The binder covered a largely helical surface of a UBC core domain-containing protein from Pseudomonadota, where a hydrophobic patch lay among charged side chains and loops.

Target sequence: MTWTVTQQQRLALEHQILQNEGFAQFGVYHYATYDTYNASGTATTSSGRSYQLFCTIPPGYPTERPSLYITDPKPLLNYHGAVISGLGVSHAMHTLEPHSAGWVQICHWRADRWHAGIVLQKVFLKAMLWLEAYEQHLATGRDLADFVRTMQEAA

Starting minibinder, 66 residues: MSFLQEILRTFVELAFDSDVSDPESRRRILRKIREKMKGKFPEDDIDEFLNDLGEDFFGISLDDLD

Backbone model:
Amino acid sequence: MTWTVTQQQRLALEHQILQNEGFAQFGVYHYATYDTYNASGTATTSSGRSYQLFCTIPPGYPTERPSLYITDPKPLLNYHGAVISGLGVSHAMHTLEPHSAGWVQICHWRADRWHAGIVLQKVFLKAMLWLEAYEQHLATGRDLADFVRTMQEAA
Amino acid sequence: MSFLQEILRTFVELAFDSDVSDPESRRRILRKIREKMKGKFPEDDIDEFLNDLGEDFFGISLDDLD
Repeated sequence: MTWTVTQQQRLALEHQILQNEGFAQFGVYHYATYDTYNASGTATTSSGRSYQLFCTIPPGYPTERPSLYITDPKPLLNYHGAVISGLGVSHAMHTLEPHSAGWVQICHWRADRWHAGIVLQKVFLKAMLWLEAYEQHLATGRDLADFVRTMQEAA
Repeated sequence: MSFLQEILRTFVELAFDSDVSDPESRRRILRKIREKMKGKFPEDDIDEFLNDLGEDFFGISLDDLD
């Protein structure tokens, strides 16, 4: 698959937006061996815990929704000590089908709400919200669904 | 703790305690964040982020808070 000039220009702009809009530890990277683009970085939550985020850029980007994964920690456990990726698609944890490598996939935007105007910085902002909610889940046992259902309704 | 970390943690804590499908609850959350962040960070930074957050996630503007 060959990336268009327009896609390459958009992805270069996305990197600059991340660097300039509060997500300087994130970037958009081209991997020459397979001619792929991914966005990635380390998210550090208010508790000081760190998570590695990895966003795969599909061939139809920006019209096609990117996929967002947590690649570390692996495994990622819920309040009950269950492996979240072992749950499959989970409404309670607001996760999609995990990556075959066992990475948790975060649901950042519903597919029917995604559009080309959404920038990757907003995708990572949703990831940071998910991570803060995840840590509240670990502290209280409450499901992310209570938080995320509300966010989906408002959007 | 950074500005982003503190504001997002506060947002999540308040959202778990509220019925955010209710528009008045959304406004209350944004007002509470603004008050909690006041004096810790520049007010212009707080207002700019809260306007983006309110519009992006709640469908309301900062002007609706007063």

No experiments stand behind these structures and binding outcomes; all are computed predictions.

The binder's first helix lay across target Leu125, Met128 and Leu129, while its third helix reached target Lys122 and Lys126. Below, residues belong to the binder unless marked as the target's.

## Variant 1: positions 8 and 16

Incorporating Leu8 to Met and Phe16 to Gln was predicted to reduce affinity sharply from that of the starting design. In the first helix, Leu8 had rested on target Leu125, Met128 and Leu129, and Phe16 on target Ala133, Gln136, Arg142 and Phe147. The variant could not be placed reliably, and either disturbance might have been responsible.

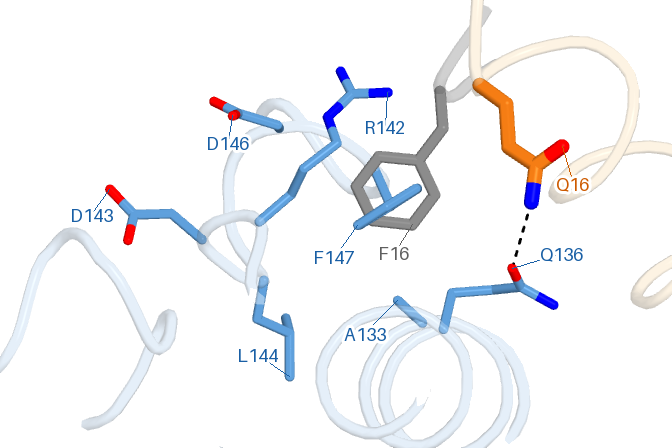
Phe16 to Gln near target Arg142 and Phe147, with the old side chain gray, the new one orange and target residues blue. The close-ups each come from a single predicted structure, whose polar contacts are dashed; the text goes by what most predictions agree on, which may be fewer bonds.

## Variant 2: positions 12 and 58

The variant with Val12 to Met and Phe58 to Arg was expected to bind far less avidly than the working design. Val12 had nestled among target Glu132, Ala133, Gln136 and Phe147, whereas Phe58 had only grazed the target. No convincing binding mode emerged, perhaps because methionine crowded valine's site.

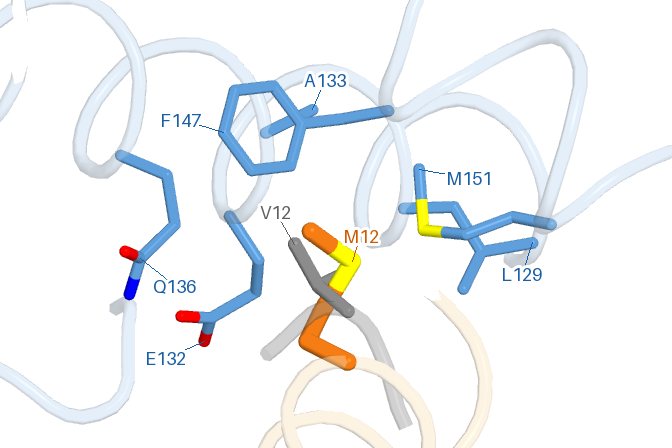
Val12 to Met near target Glu132, Ala133 and Phe147.

## Variant 3: positions 8 and 21

The binder bearing Leu8 to Ile and Ser21 to Leu was predicted to stick much worse than the working design, and its placement was uncertain. Ser21 had been a peripheral loop residue. Isoleucine branches nearer the backbone than leucine and may have fitted the hydrophobic patch poorly, although its effect was not isolated.

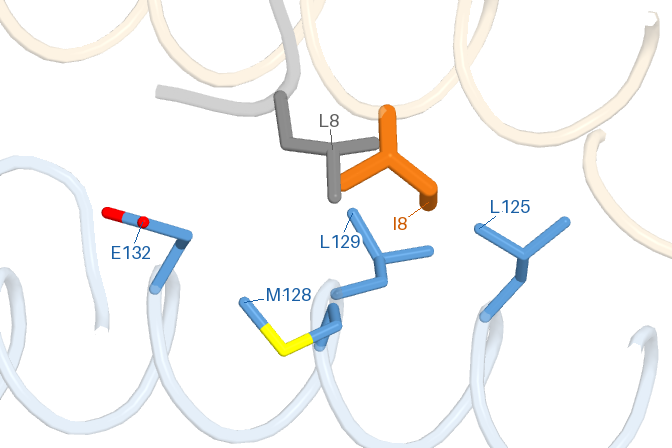
Leu8 to Ile near target Leu125, Met128 and Leu129.

## Variant 4: positions 9 and 52

Arg9 to Glu with Asp52 to Glu yielded a far weaker modelled grip than the working design's. Arg9 had leaned on target Ser46, and Asp52 had brushed target Lys122. Reversing a charge near target Glu132 may have caused repulsion, but no dependable pose supported that inference.

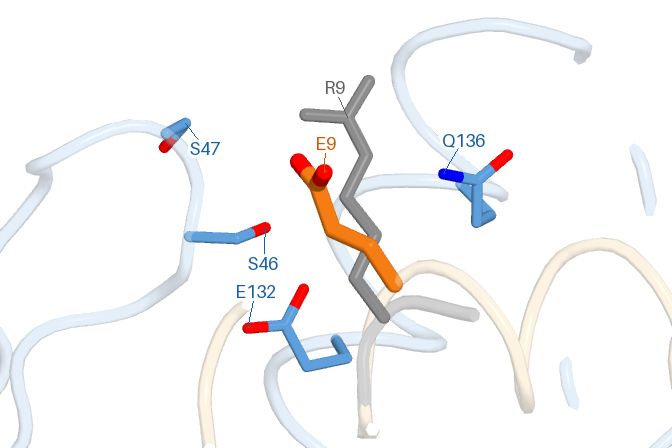
Arg9 to Glu near target Ser46 and Glu132, with the variant superimposed on the earlier design's pose.

## Variant 5: position 8

Incorporating Leu8 to Asn alone lowered predicted affinity and left the binder's position unresolved. A short polar amide was presumably a poor substitute for leucine against the target's hydrophobic patch.

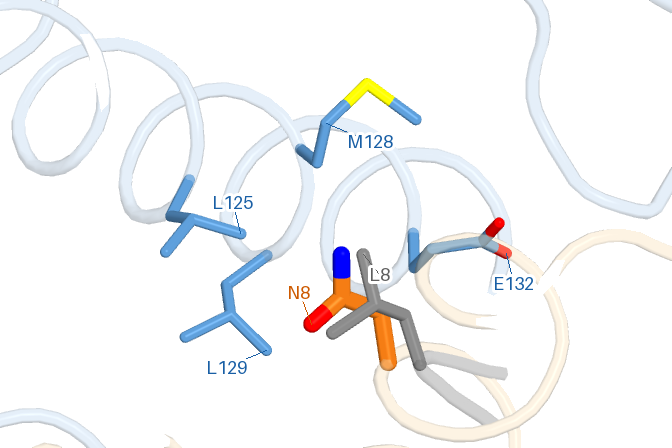
Leu8 to Asn near target Leu125, Met128 and Leu129.

## Variant 6: positions 13 and 16

The variant with Glu13 to Ile and Phe16 to Gly was predicted to bind far more avidly, and it became the working design. Ile13 packed against target Gln136, which glutamate had scarcely reached. Gly16 gave up the ring's packing but kept its backbone hydrogen bond to target Arg142.

Nearby contacts with target Phe147 disappeared, while Asp17 gained a salt bridge to target Arg142, and Ala15 and Ser18 gained backbone hydrogen bonds to target Arg149. Removing the ring may have let the end of the first helix settle against this target loop, but neither change could be credited alone.

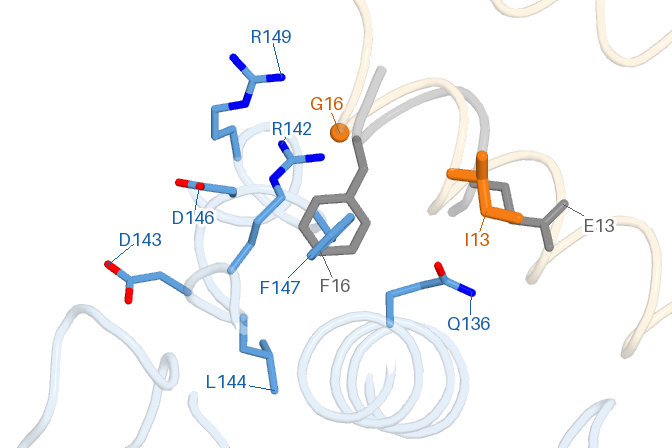
Phe16 to Gly and Glu13 to Ile near target Gln136, Arg142 and Arg149.

## Variant 7: positions 1 and 17

The binder bearing Met1 to Pro and Asp17 to Gln was expected to stick worse than the working design. Met1's contact with target Ser46 and Asp17's salt bridge to target Arg142 both vanished. Neutral glutamine cannot complete an ion pair, though either loss could have mattered.

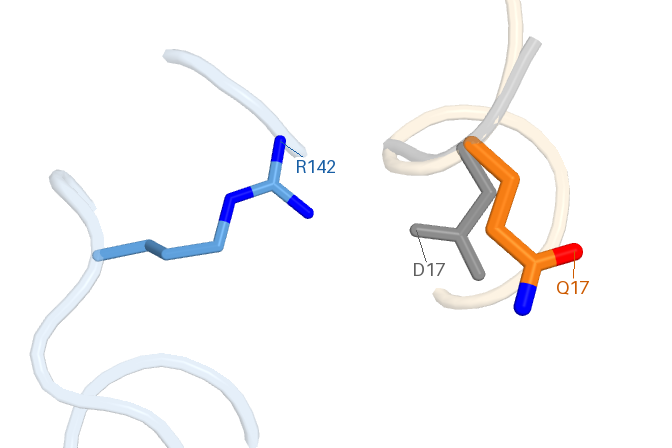
Asp17 to Gln near target Arg142.

## Variant 8: position 4

Leu4 to Gln yielded a binder predicted to grip much less firmly than the working design. Leucine had packed against target Phe23, whereas glutamine found no stable partner. Hydrogen bonds from Gln5 to target Thr45 and from Ala15 to target Arg149 also disappeared, suggesting that this hydrophobic contact helped seat the whole first helix.

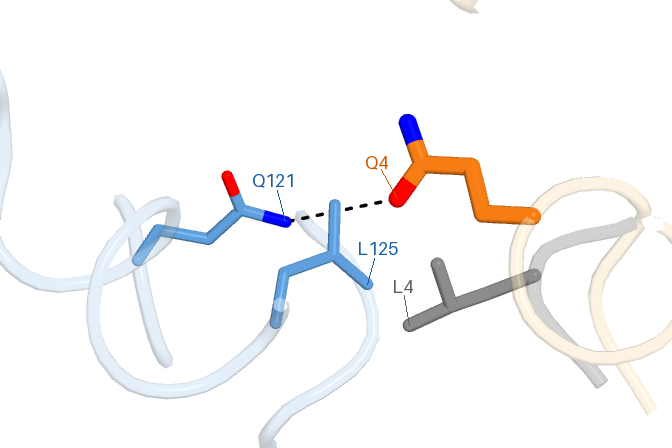
Leu4 to Gln near target Gln121 and Leu125, with the old binder superimposed on the new pose.

## Variant 9: position 57

Incorporating Phe57 to Val boosted predicted affinity, and the change was carried forward. The third-helix ring had touched target Leu125, Lys126 and Leu129. Valine retained only the last contact but added a backbone hydrogen bond to target Thr150. Neighboring Asp56 gained one to target Lys126, so the smaller side chain may have allowed the backbone closer.

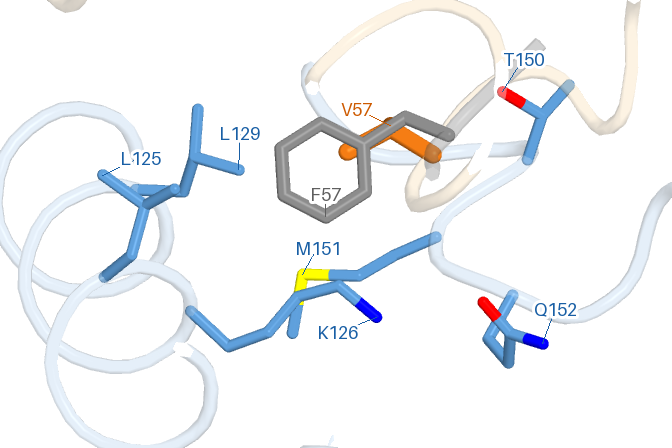
Phe57 to Val near target Lys126, Leu129 and Thr150.

## Variant 10: position 12

The Val12 to Met variant was expected to bind far less avidly than the working design. Valine had fitted against target Leu129, Glu132 and Ala133, while methionine gave no reliable complex. Now isolated, the change suggested too little room for a long side chain.

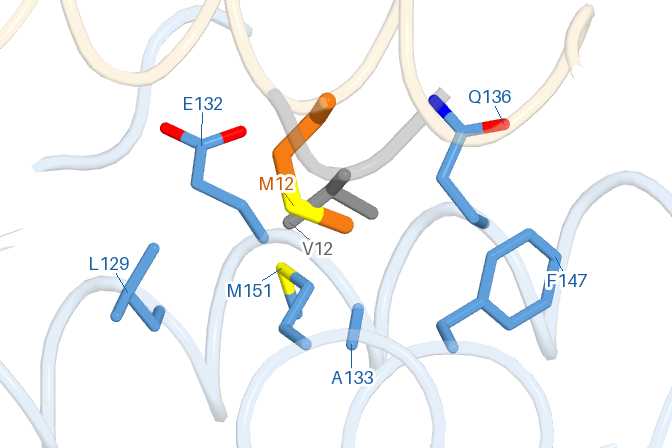
Val12 to Met near target Leu129, Glu132 and Ala133.

## Variant 11: positions 9 and 56

The binder bearing Arg9 to Tyr and Asp56 to Ser was predicted to stick worse than the working design. Tyrosine preserved the contact with target Ser46. Serine kept the backbone hydrogen bond but lost aspartate's packing and its salt bridge to target Lys122, a plausible though unisolated cause.

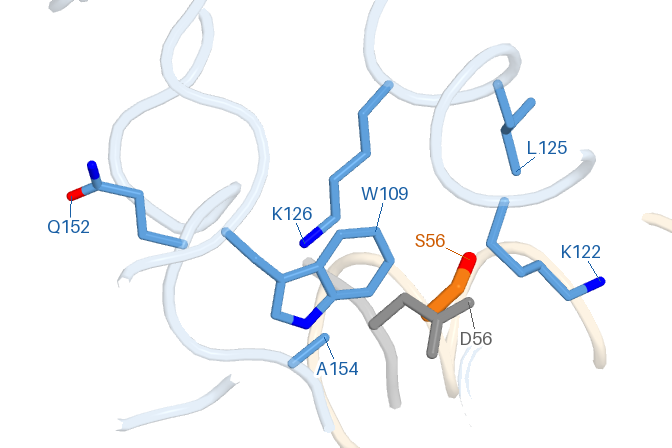
Asp56 to Ser near target Trp109, Lys122 and Lys126.

## Variant 12: position 11

Phe11 to Ile yielded a weaker computed grip than the working design's. Both side chains reached target Leu129 from the first helix, so the contacts did not explain the difference.

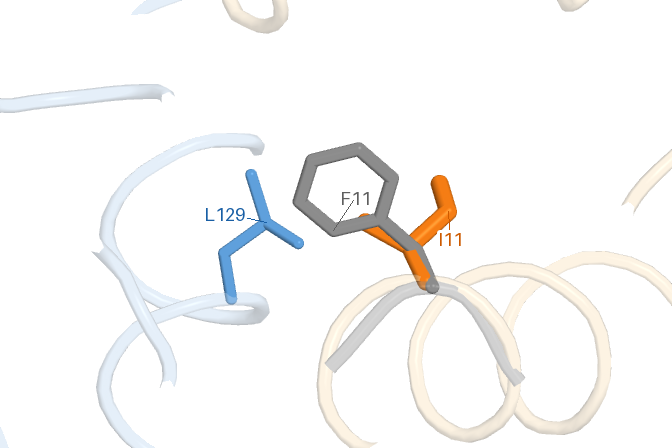
Phe11 to Ile near target Leu129.

## Variant 13: positions 16 and 56

Incorporating Gly16 to Ser and Asp56 to Ile greatly reduced predicted affinity. Serine added packing against target Phe147, and isoleucine against target Leu125 and Lys126. However, the salt bridge to target Lys122 disappeared, as did hydrogen bonds to target Thr45 and Arg149. The extra packing apparently could not repay those polar losses.

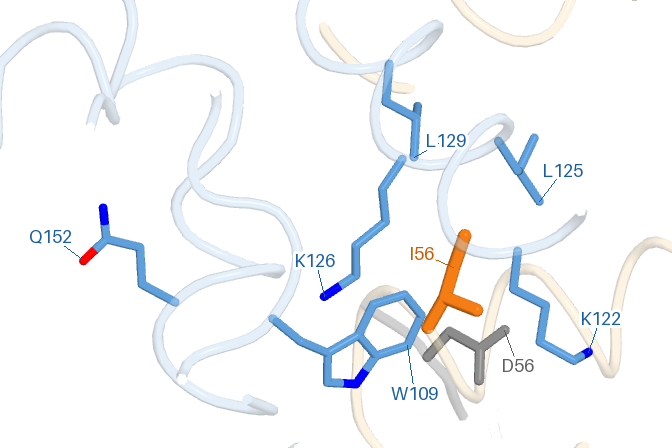
Asp56 to Ile near target Lys122, Leu125 and Lys126.

## Variant 14: positions 4 and 57

The variant with Leu4 to Met and Val57 to Phe was expected to bind less avidly than the working design. Methionine still reached target Phe23. With the ring restored, the backbone hydrogen bonds to target Thr150 and Lys126 were lost, consistent with the earlier preference for valine.

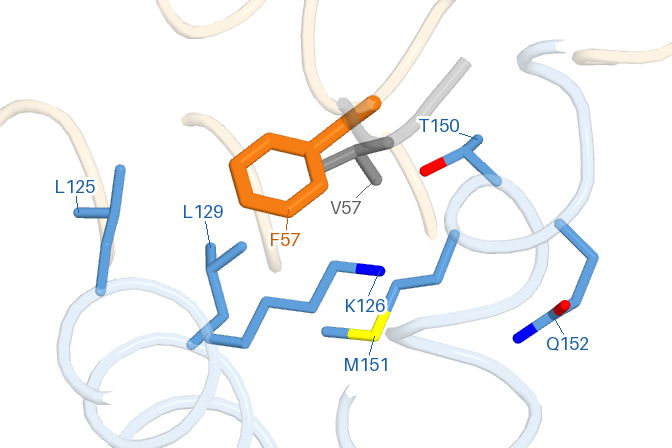
Val57 to Phe near target Lys126, Leu129 and Thr150.

## Variant 15: position 49

The binder bearing Phe49 to Tyr was predicted to stick about as well as the working design, which was retained. Tyrosine kept the third helix's contact with target Leu125 and added target Phe23, without evident benefit.

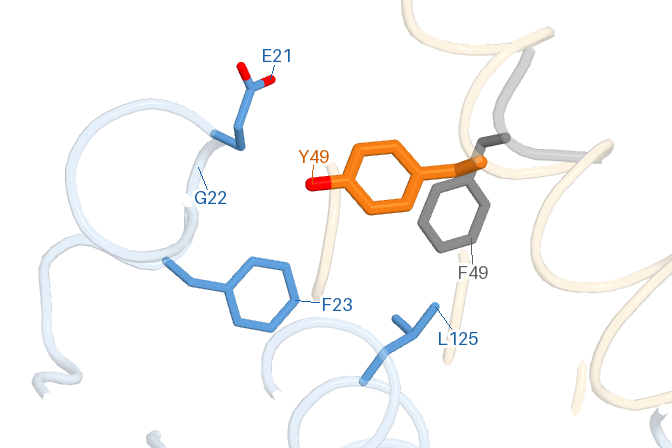
Phe49 to Tyr near target Phe23 and Leu125.

## Variant 16: positions 49 and 52

Phe49 to Met with Asp52 to Leu yielded a firmer predicted grip, and both changes entered the working design. Phe49 had packed against target Leu125 and Asp52 had paired with target Lys122, yet their replacements only skimmed the surface. Elsewhere, Leu53 gained packing against target Leu129, and Arg26 a salt bridge to target Glu153. The pair's benefit may therefore have been indirect.

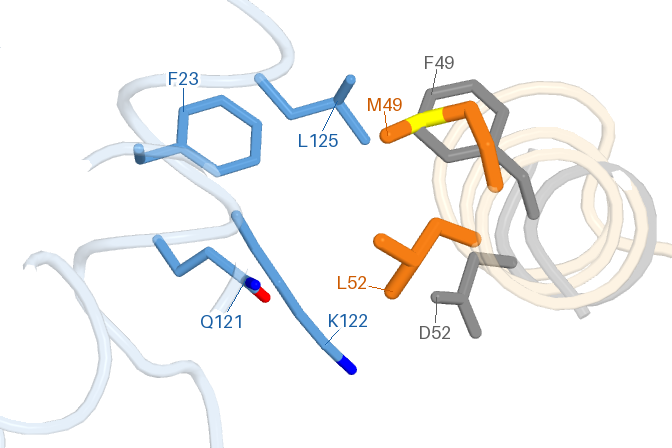
Asp52 to Leu and Phe49 to Met near target Phe23, Lys122 and Leu125.

## Variant 17: position 56

Incorporating Asp56 to Glu left predicted affinity essentially unaltered, and the change was not adopted. Glutamate preserved the salt bridge to target Lys122 and the backbone hydrogen bond to target Lys126, suggesting that charge mattered more than length.

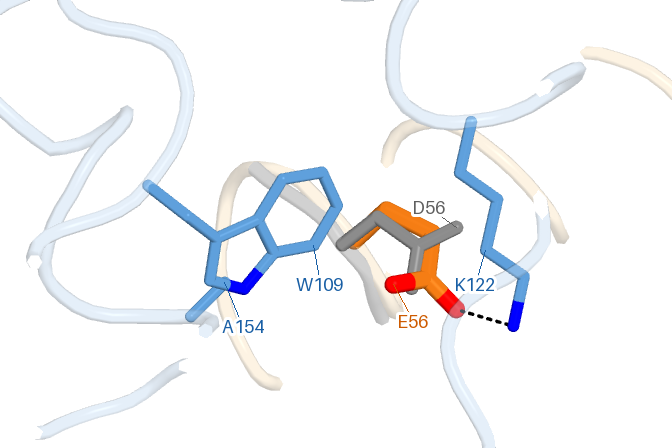
Asp56 to Glu near target Trp109 and Lys122.

## The resulting design

The best design, variant 16, carried Glu13 to Ile, Phe16 to Gly, Phe49 to Met, Asp52 to Leu and Phe57 to Val. It was predicted to bind far better than the start, with a confidently modelled interface.

Final sequence: MSFLQEILRTFVILAGDSDVSDPESRRRILRKIREKMKGKFPEDDIDEMLNLLGEDVFGISLDDLD

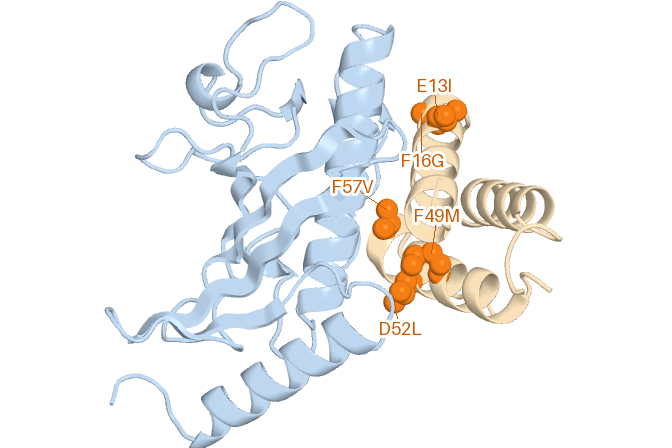
The final complex, with the target pale blue, the binder pale orange and side chains that differ from the start as orange spheres.

The predictions favored a first helix with closely fitted hydrophobic side chains: Leu4 against target Phe23, Leu8 on the central patch, aromatic Phe11 against target Leu129, and compact Val12 beside target Glu132. At its end they favored Ile13 and Gly16 together, with acidic Asp17 facing target Arg142 and nearby backbone bonding to target Arg149. In the third helix they favored an acid at position 56 opposite target Lys122, a small hydrophobic residue at 57, and Met49 paired with Leu52.

They argued against polar amides at positions 4 and 8, isoleucine at 11, methionine at 12 and phenylalanine at 57. On the less direct evidence of paired changes, they also disfavored replacing Arg9 or removing the negative charge at 17 or 56.